Client: My target is a bacterial DUF4065 domain-containing protein, possibly just one domain of it: MSNLTALSVAGYFIELAAESDENDLTNLKLQKLLYFAQGKHLSQFDTPLFHDDIEAWKLGPVVRAVYSEYKKCGAFPITVFDGSPTSASRNLPEPIKAFLKKRVWDKYGKYSASYLVSLSHKQGGPWRKFYKAETNATIPLDALKAAGEE

My starting design is a 93-residue minibinder: MSFEERMDEKAEKYLKLILSLVKNEGTIEEEKKLIEEIVKDIFKSFSEEEIIEVLNYIKAYFKRKVSAGEFKKLEKHLLRLYVAGYWELQERQ

A model of the two together, with the target as the first chain:
């Protein structure tokens, strides 16, 4: 079981967004990046990147702890000043940061939140399989792993 | 007033408010306040069982009532409104 938190992973994506010329990283977009990060890590290394569950919500996969941390930002871009100290990425190993940048951020960070939501909703994908209104069902790791193999 | 007529009335009201924000080049803080007021009005005016349908109706209404060029200027604001409404519903569950 990974000892990393999704909050620390989210913190690194927030740092990467802050380095770009135009920060468009909202809570919604952040959730999709976490979903893809977990799936790709499971696919490549057969272990979860972070220990937090991913739940199926109406607007796609969500890590609840990260949602709660940044809900004060609403649907607006998150800055490096919005997180608590517990969301800091400083405990992430350098190989994990390299993985996150190369396999996730460089591929998906350029896309809009709405496009990433549509990707997460794709037919046959893990969200579509487990989404049931008002249940907030946990998406199993094996389903996340299968989606990460693309 | 029928459910559809209530949705029309509200969608037109919200479209005018968001168009005014865009025309006046409103700040992020002004947009945040406006979206919070609109979401509050939606939840005051419709039951929780109706919210998803109302949000979808508003989205379709905006797209139908303006030119393609005008809609491009609205898209991010509409997305922010839709997300705010749906996540407010999520919080109440």
């Amino acid at each position: 079981m990974s000892n990393l938190t999704a909050l620390s992973v989210a913190g690194y994506f927030i740092e990467l967004a802050a380095e770009s010329d135009e920060n468009d990283l909202t809570n919604l977009k952040l959730q999709k990046l976490l979903y893809f990060a977990q799936g790709k890590h499971l696919s490549q290394f057969d272990t979860p990147l972070f220990h937090d569950d991913i739940e199926a919500w109406k607007l796609g996969p969500v890590v609840r702890a990260v949602y709660s941390e940044y809900k004060k930002c609403g649907a607006f871009p998150i800055t490096v000043f919005d997180g608590s100290p517990t969301s800091a990425s400083r405990n992430l190993p350098e190989p994990i940061k390299a993985f996150l940048k190369k396999r996730v951020w460089d591929k998906y960070g350029k896309y809009s939140a709405s496009y990433l939501v549509s990707l997460s909703h794709k037919q046959g994908g893990p969200w579509r399989k487990f989404y049931k209104a008002e249940t907030n069902a946990t998406i199993p790791l094996d389903a996340l792993k299968a989606a990460g193999e693309e | 007033m029928s459910f559809e007529e209530r949705m029309d009335e509200k969608a037109e009201k919200y479209l005018k408010l968001i168009l005014s924000l865009v025309k006046n080049e409103g700040t992020i803080e002004e947009e945040k306040k406006l979206i919070e007021e609109i979401v509050k009005d939606i939840f005051k005016s419709f039951s929780e069982e109706e919210i998803i349908e109302v949000l979808n109706y508003i989205k379709a209404y905006f797209k139908r009532k303006v030119s393609a060029g005008e809609f491009k200027k609205l898209e991010k604001h509409l997305l922010r409104l839709y997300v705010a409404g749906y996540w407010e519903l999520q919080e109440r569950q």

How does it sit?

Consultant: Every structure and binding verdict here comes from computation, not experiment. The binder leans mainly on helix 4. Its Y82 and Y86 rest on target L59, with Y86 also reaching K58, while W87 lies against target N27, L28 and Y67. Binder Q90 meets target W57 and hydrogen-bonds to N136, and E91 engages target Y67 and K71. Binder R80 and V83 touch target A75, and R80 joins I28, E31 and K32 of helix 2 around target F76.

Client: Tell me plainly whether the mutation W87S helps or harms binding.

Consultant: It harms predicted binding severely. Tryptophan spreads its rings over target N27, L28 and Y67, and with serine the model finds no reliable placement for the binder. Such a small side chain presumably leaves that surface uncovered.

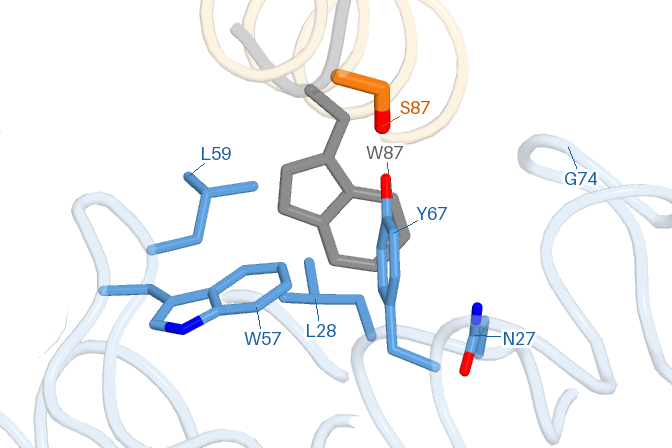
W87S near target N27, L28 and Y67, with the old side chain gray, the new one orange and target residues blue. Dashes in these pictures mark polar contacts in a single prediction; the text goes by what most predictions agree on, which may be fewer bonds.

Client: How does E91I compare with the working design?

Consultant: It probably falls far short. Glutamate hydrogen-bonds to target Y67 and forms a salt bridge with K71. Isoleucine can do neither, which may be why no convincing complex emerges.

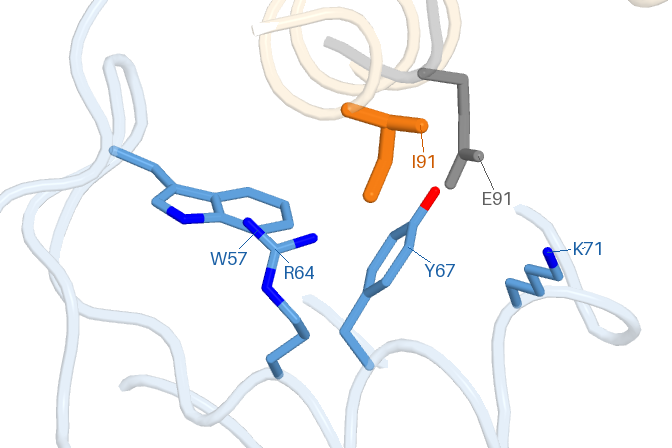
E91I beside target Y67 and K71.

Client: With E91R, does binding go down?

Consultant: Yes, the prediction drops sharply, again without a trustworthy pose. Arginine is long and polar, but brings positive charge toward target K71, likely turning attraction into repulsion. We keep the starting design.

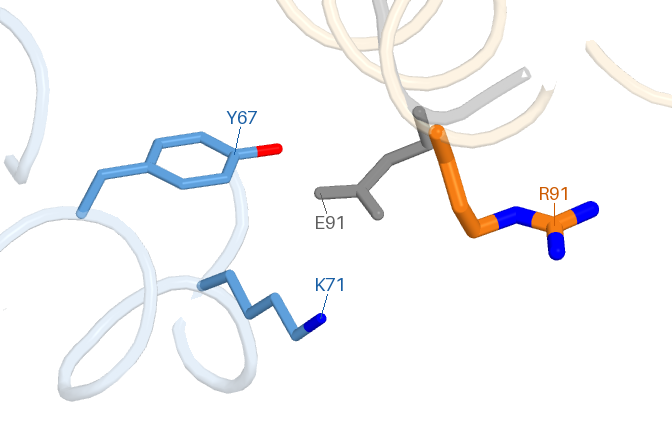
E91R, laid onto the earlier pose, with target Y67 and K71.

Client: Does L19K/L79E help or harm?

Consultant: It helps predicted binding greatly, and becomes the working design. Binder L79 only grazes target S114, whereas E79 hydrogen-bonds to that serine and to the backbone of A113 and S114. These residues begin a target helix, where exposed backbone NH groups typically welcome a carboxylate. Binder W87 also gains target G74 and V83 gains L28, though Q90 loses its bond to N136. Position 19, in helix 1, makes no lasting contact either way, so E79 is the likelier cause, but this step cannot separate them.

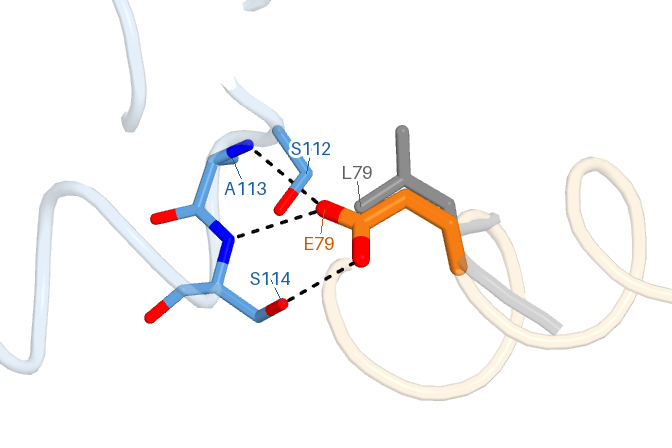
L79E beside target S112, A113 and S114, with the old binder laid onto the new pose.

Client: How does Q90I/Q93W measure up?

Consultant: It probably underperforms the working design. Binder Q90 touches target W57, L59 and Y67, and isoleucine keeps only the first two. Tryptophan at the binder's tip rests on target K58, which Q93 merely brushes, but W87 loses G74. The added hydrophobic bulk apparently fails to compensate.

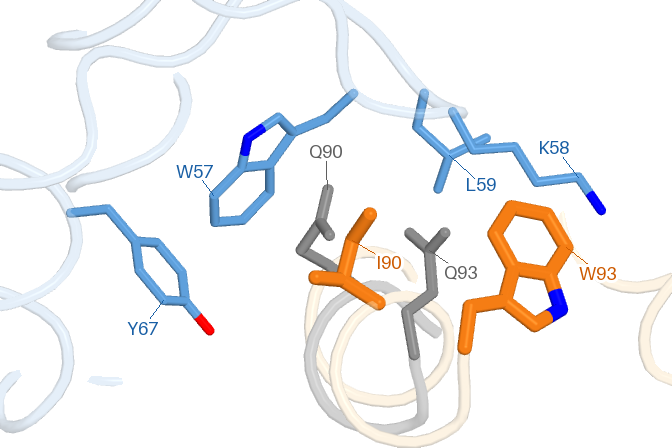
Q90I/Q93W with target W57, K58, L59 and Y67.

Client: Does binding fall after E79D/W87Y?

Consultant: Yes, it is predicted to fall a long way. The shorter aspartate holds the backbone of target A113 but loses the bonds to S114. Tyrosine keeps target N27 and Y67 and bonds to the L28 backbone, yet gives up K71, G74 and A75. Both mutations shorten the binder's reach, and either could be responsible.

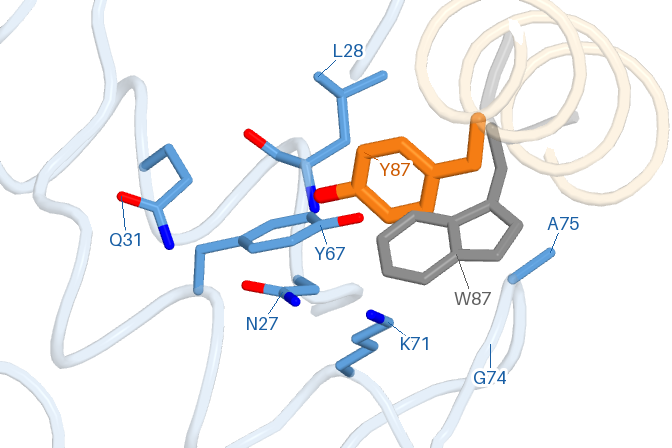
W87Y among target N27, L28, Y67, K71, G74 and A75.

Client: Is Y82F/E91R a help or a harm?

Consultant: A harm, by the prediction. Binder position 82 now lies against target S114, and phenylalanine preserves that contact. R91 loses the glutamate's links to target Y67 and K71. Given its earlier result alone, arginine is the main suspect.

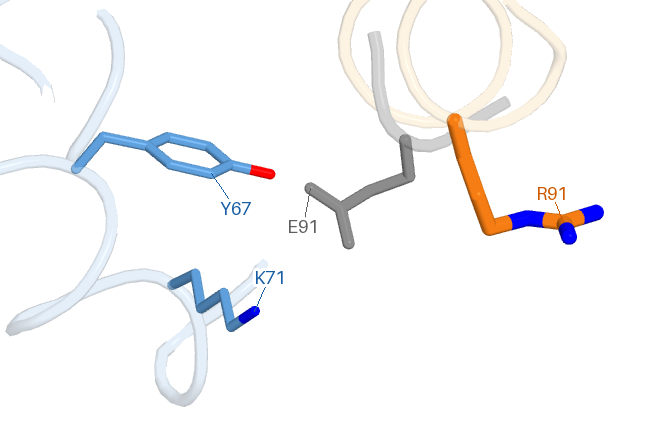
E91R with target Y67 and K71.

Client: How does Y82R alone compare?

Consultant: It probably outperforms the working design, so we carry it forward. Arginine touches target S114 less than tyrosine does, but binder Y86 gains S114, L89 gains K58 and E36 gains F76, while V83 loses L28 and A75. Perhaps a flexible side chain lets the binder settle differently; its own contacts do not explain the gain.

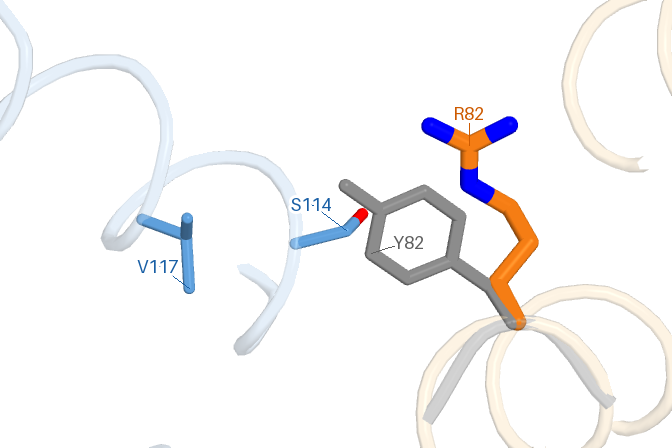
Y82R near target S114 and V117.

Client: Does L89N bring binding down?

Consultant: Yes, steeply in the model. Binder L89 lies against target K58, whose long carbon stem can suit a hydrophobic partner. Polar asparagine hardly reaches it. Binder Y86 also loses target V117, W87 loses K71 and E36 loses F76, suggesting the leucine helps seat the whole binder.

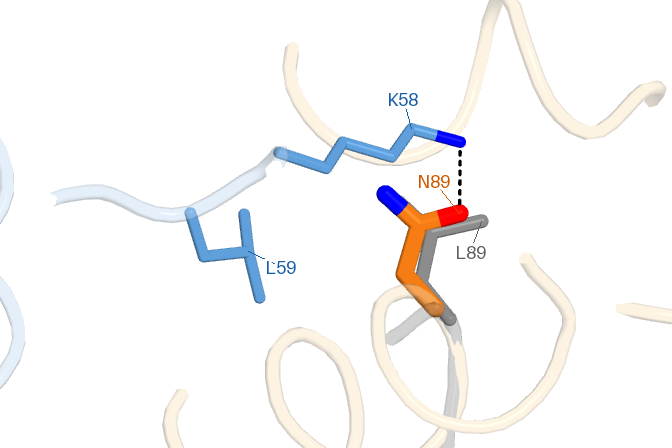
L89N beside target K58 and L59.

Client: Plainly, does E79Y help or harm?

Consultant: It does heavy harm to predicted binding. Tyrosine touches target D24 and S112 and keeps a backbone bond to A113, but the bonds to S114 vanish. A new salt bridge from binder E48 to target K58 does not rescue it. This single mutation supports the idea that the glutamate's hydrogen bonds matter.

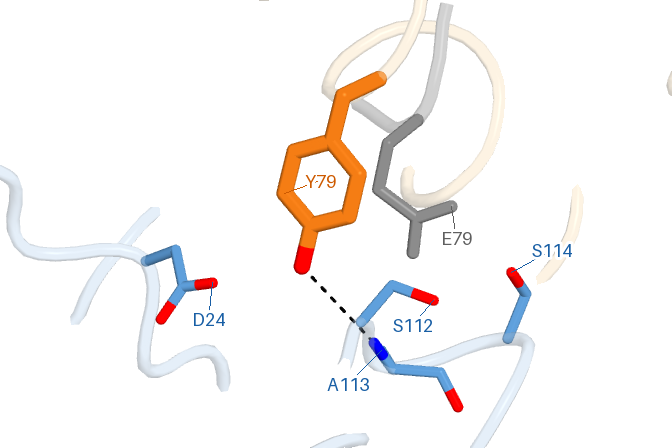
E79Y with target D24, S112, A113 and S114.

Client: Where does K76H/L89Y stand against the working design?

Consultant: Probably below it. Histidine loses the salt bridge between binder K76 and target E22. Tyrosine still rests on target K58, but binder Y86 loses V117 and E36 loses F76. The blame cannot be divided here.

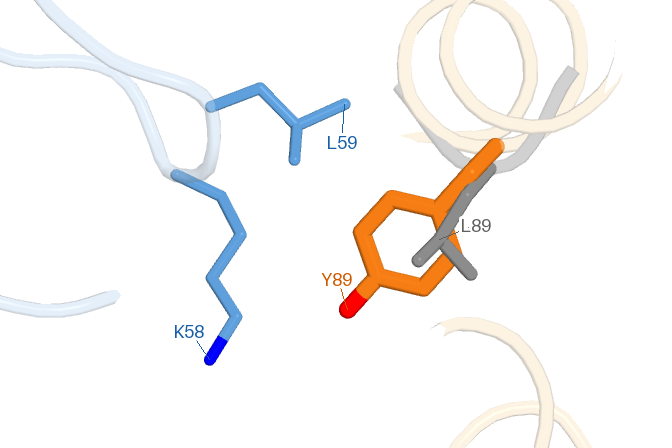
L89Y next to target K58 and L59.

Client: After R82Q, is binding lower?

Consultant: Yes, it is expected to be lower. Arginine's light touch on target S114 disappears, as does binder E36's contact with F76. Arginine's length or charge may matter, but such small contact changes leave the reason open.

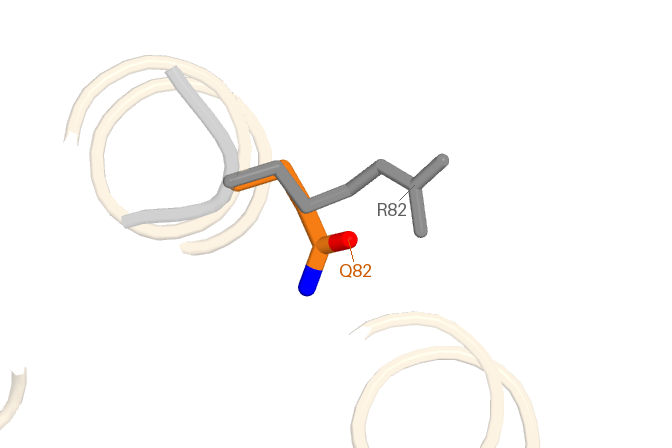
R82Q, with the old binder laid onto the new pose and no target residue close enough to draw.

Client: Does E36S help or harm?

Consultant: Neither, really, as predicted. Serine gives up this helix 2 glutamate's contact with target F76, so that contact looks dispensable, and its loss probably does not explain the earlier declines. We retain E36.

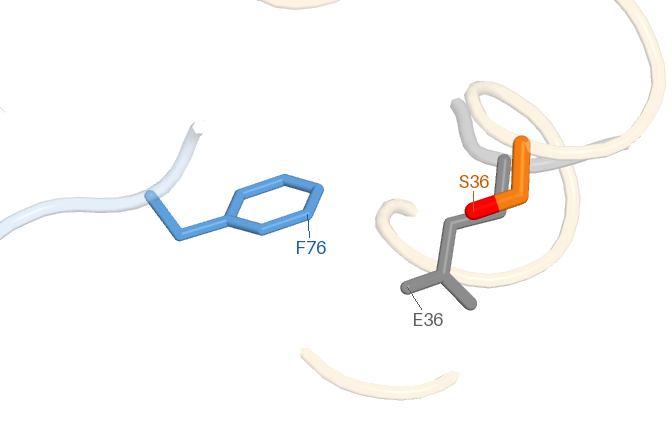
E36S near target F76.

Client: How would you rate E36K/Y86W?

Consultant: Probably far below the working design. Binder Y86 fits among target L28, L59, S114 and V117, while the bulkier tryptophan keeps only L59. K36 loses target F76, but serine does so harmlessly. That points toward a poor tryptophan fit, although the charge reversal could contribute.

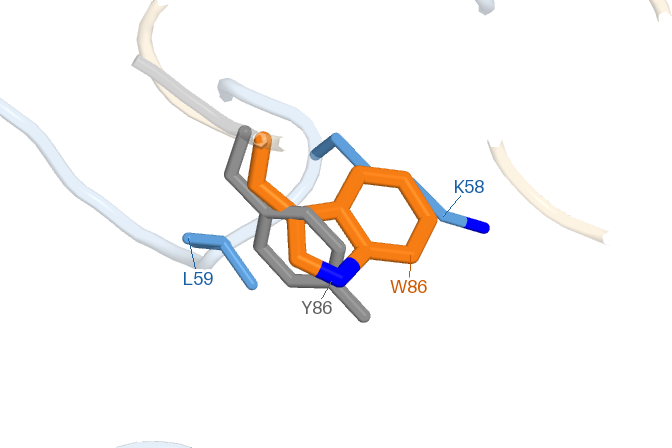
Y86W beside target K58 and L59, with the old binder laid onto the new pose.

Client: Does R80D lower binding?

Consultant: No, predicted binding rises instead, and this becomes the working design. By now binder R80 has no stable target contact, and neither does aspartate. Binder R82 settles more fully against target S114. The charge change may act indirectly, but the contacts give no clear explanation.

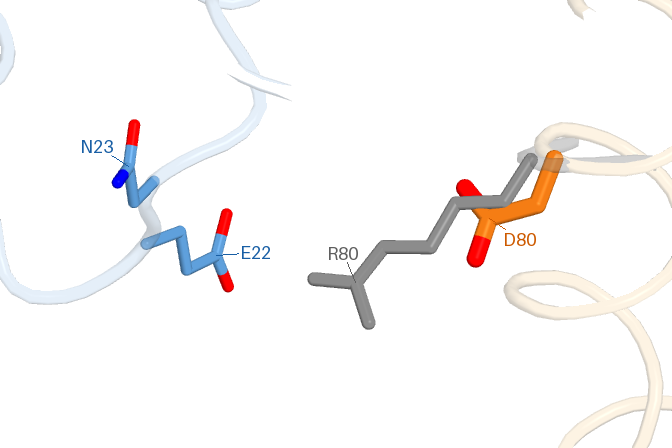
R80D with target E22 and N23.

Client: Does L89Y by itself help or harm?

Consultant: It harms the prediction badly. Binder L89 only skims target K58 and L59 in this design, yet tyrosine leaves no dependable pose. The ring may be too large for this edge, although the earlier design with K76H/L89Y does still dock.

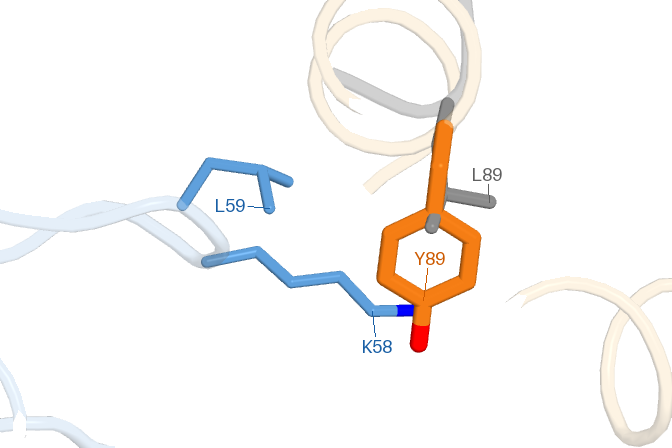
L89Y, laid onto the earlier pose, with target K58 and L59.

Client: How does K32S fare against the working design?

Consultant: It probably does far worse, with no credible complex. Binder K32 lies against target F76, where a lysine's long chain can cover an aromatic ring. Serine is presumably too short for that.

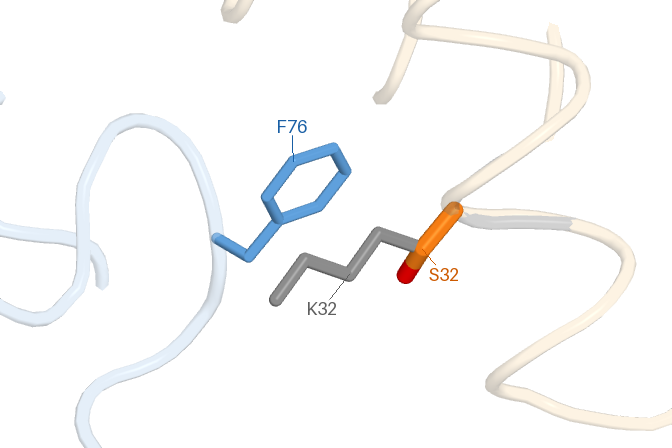
K32S, laid onto the earlier pose, beside target F76.

Client: And with E36D/R82A, does binding drop?

Consultant: Yes, the modelled drop is large. D36 loses target F76, and alanine keeps only a faint touch on S114. Since E36S is tolerated and R82Q is not, losing arginine seems the likelier cause, though the pair leaves that unproven.

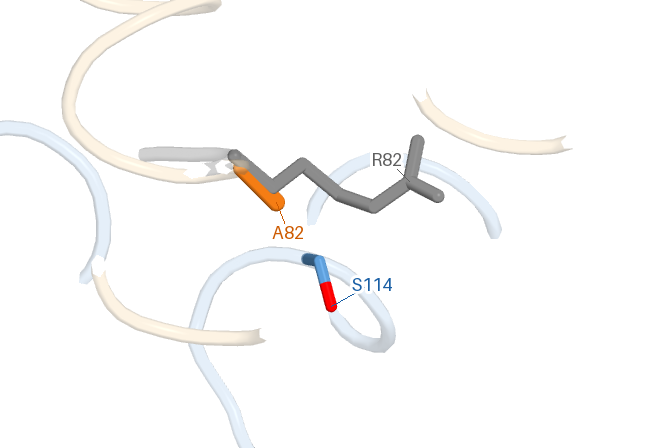
R82A near target S114.

Client: Which design comes out best overall?

Consultant: The one carrying L19K/L79E/R80D/Y82R. It has a confidently modelled interface and far better predicted binding than the start. Its sequence is: MSFEERMDEKAEKYLKLIKSLVKNEGTIEEEKKLIEEIVKDIFKSFSEEEIIEVLNYIKAYFKRKVSAGEFKKLEKHLEDLRVAGYWELQERQ

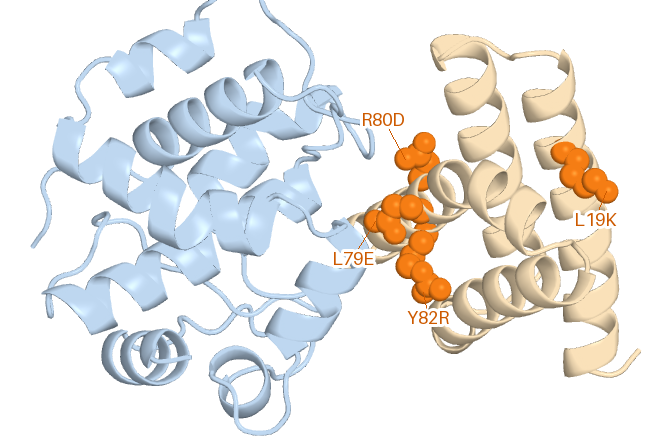
The final complex, with the target pale blue, the binder pale orange and side chains that differ from the start as orange spheres.

Client: So what does this target want from a binder?

Consultant: The predictions favor a helix with an acidic anchor toward each end of its binding face: E79 at target A113 and S114, and E91 at target Y67 and K71. Between them, they favor tryptophan at binder 87 across target N27, Y67, K71, G74 and A75, and tyrosine at 86 among target L28, L59, S114 and V117. Binder L89 and Q90 suit the target's W57 to L59 loop, and K32 supplies a long side chain against target F76. Arginine at 82 and aspartate at 80 are preferred for less obvious reasons, while 36 tolerates serine.

They argue against shrinking binder 32 or 87, putting tyrosine at 79, placing a hydrophobic or positive residue at 91, and swapping L89 for asparagine or tyrosine. Added bulk at 86 and a shorter acid at 79 also look unfavorable, though both appear only alongside other mutations.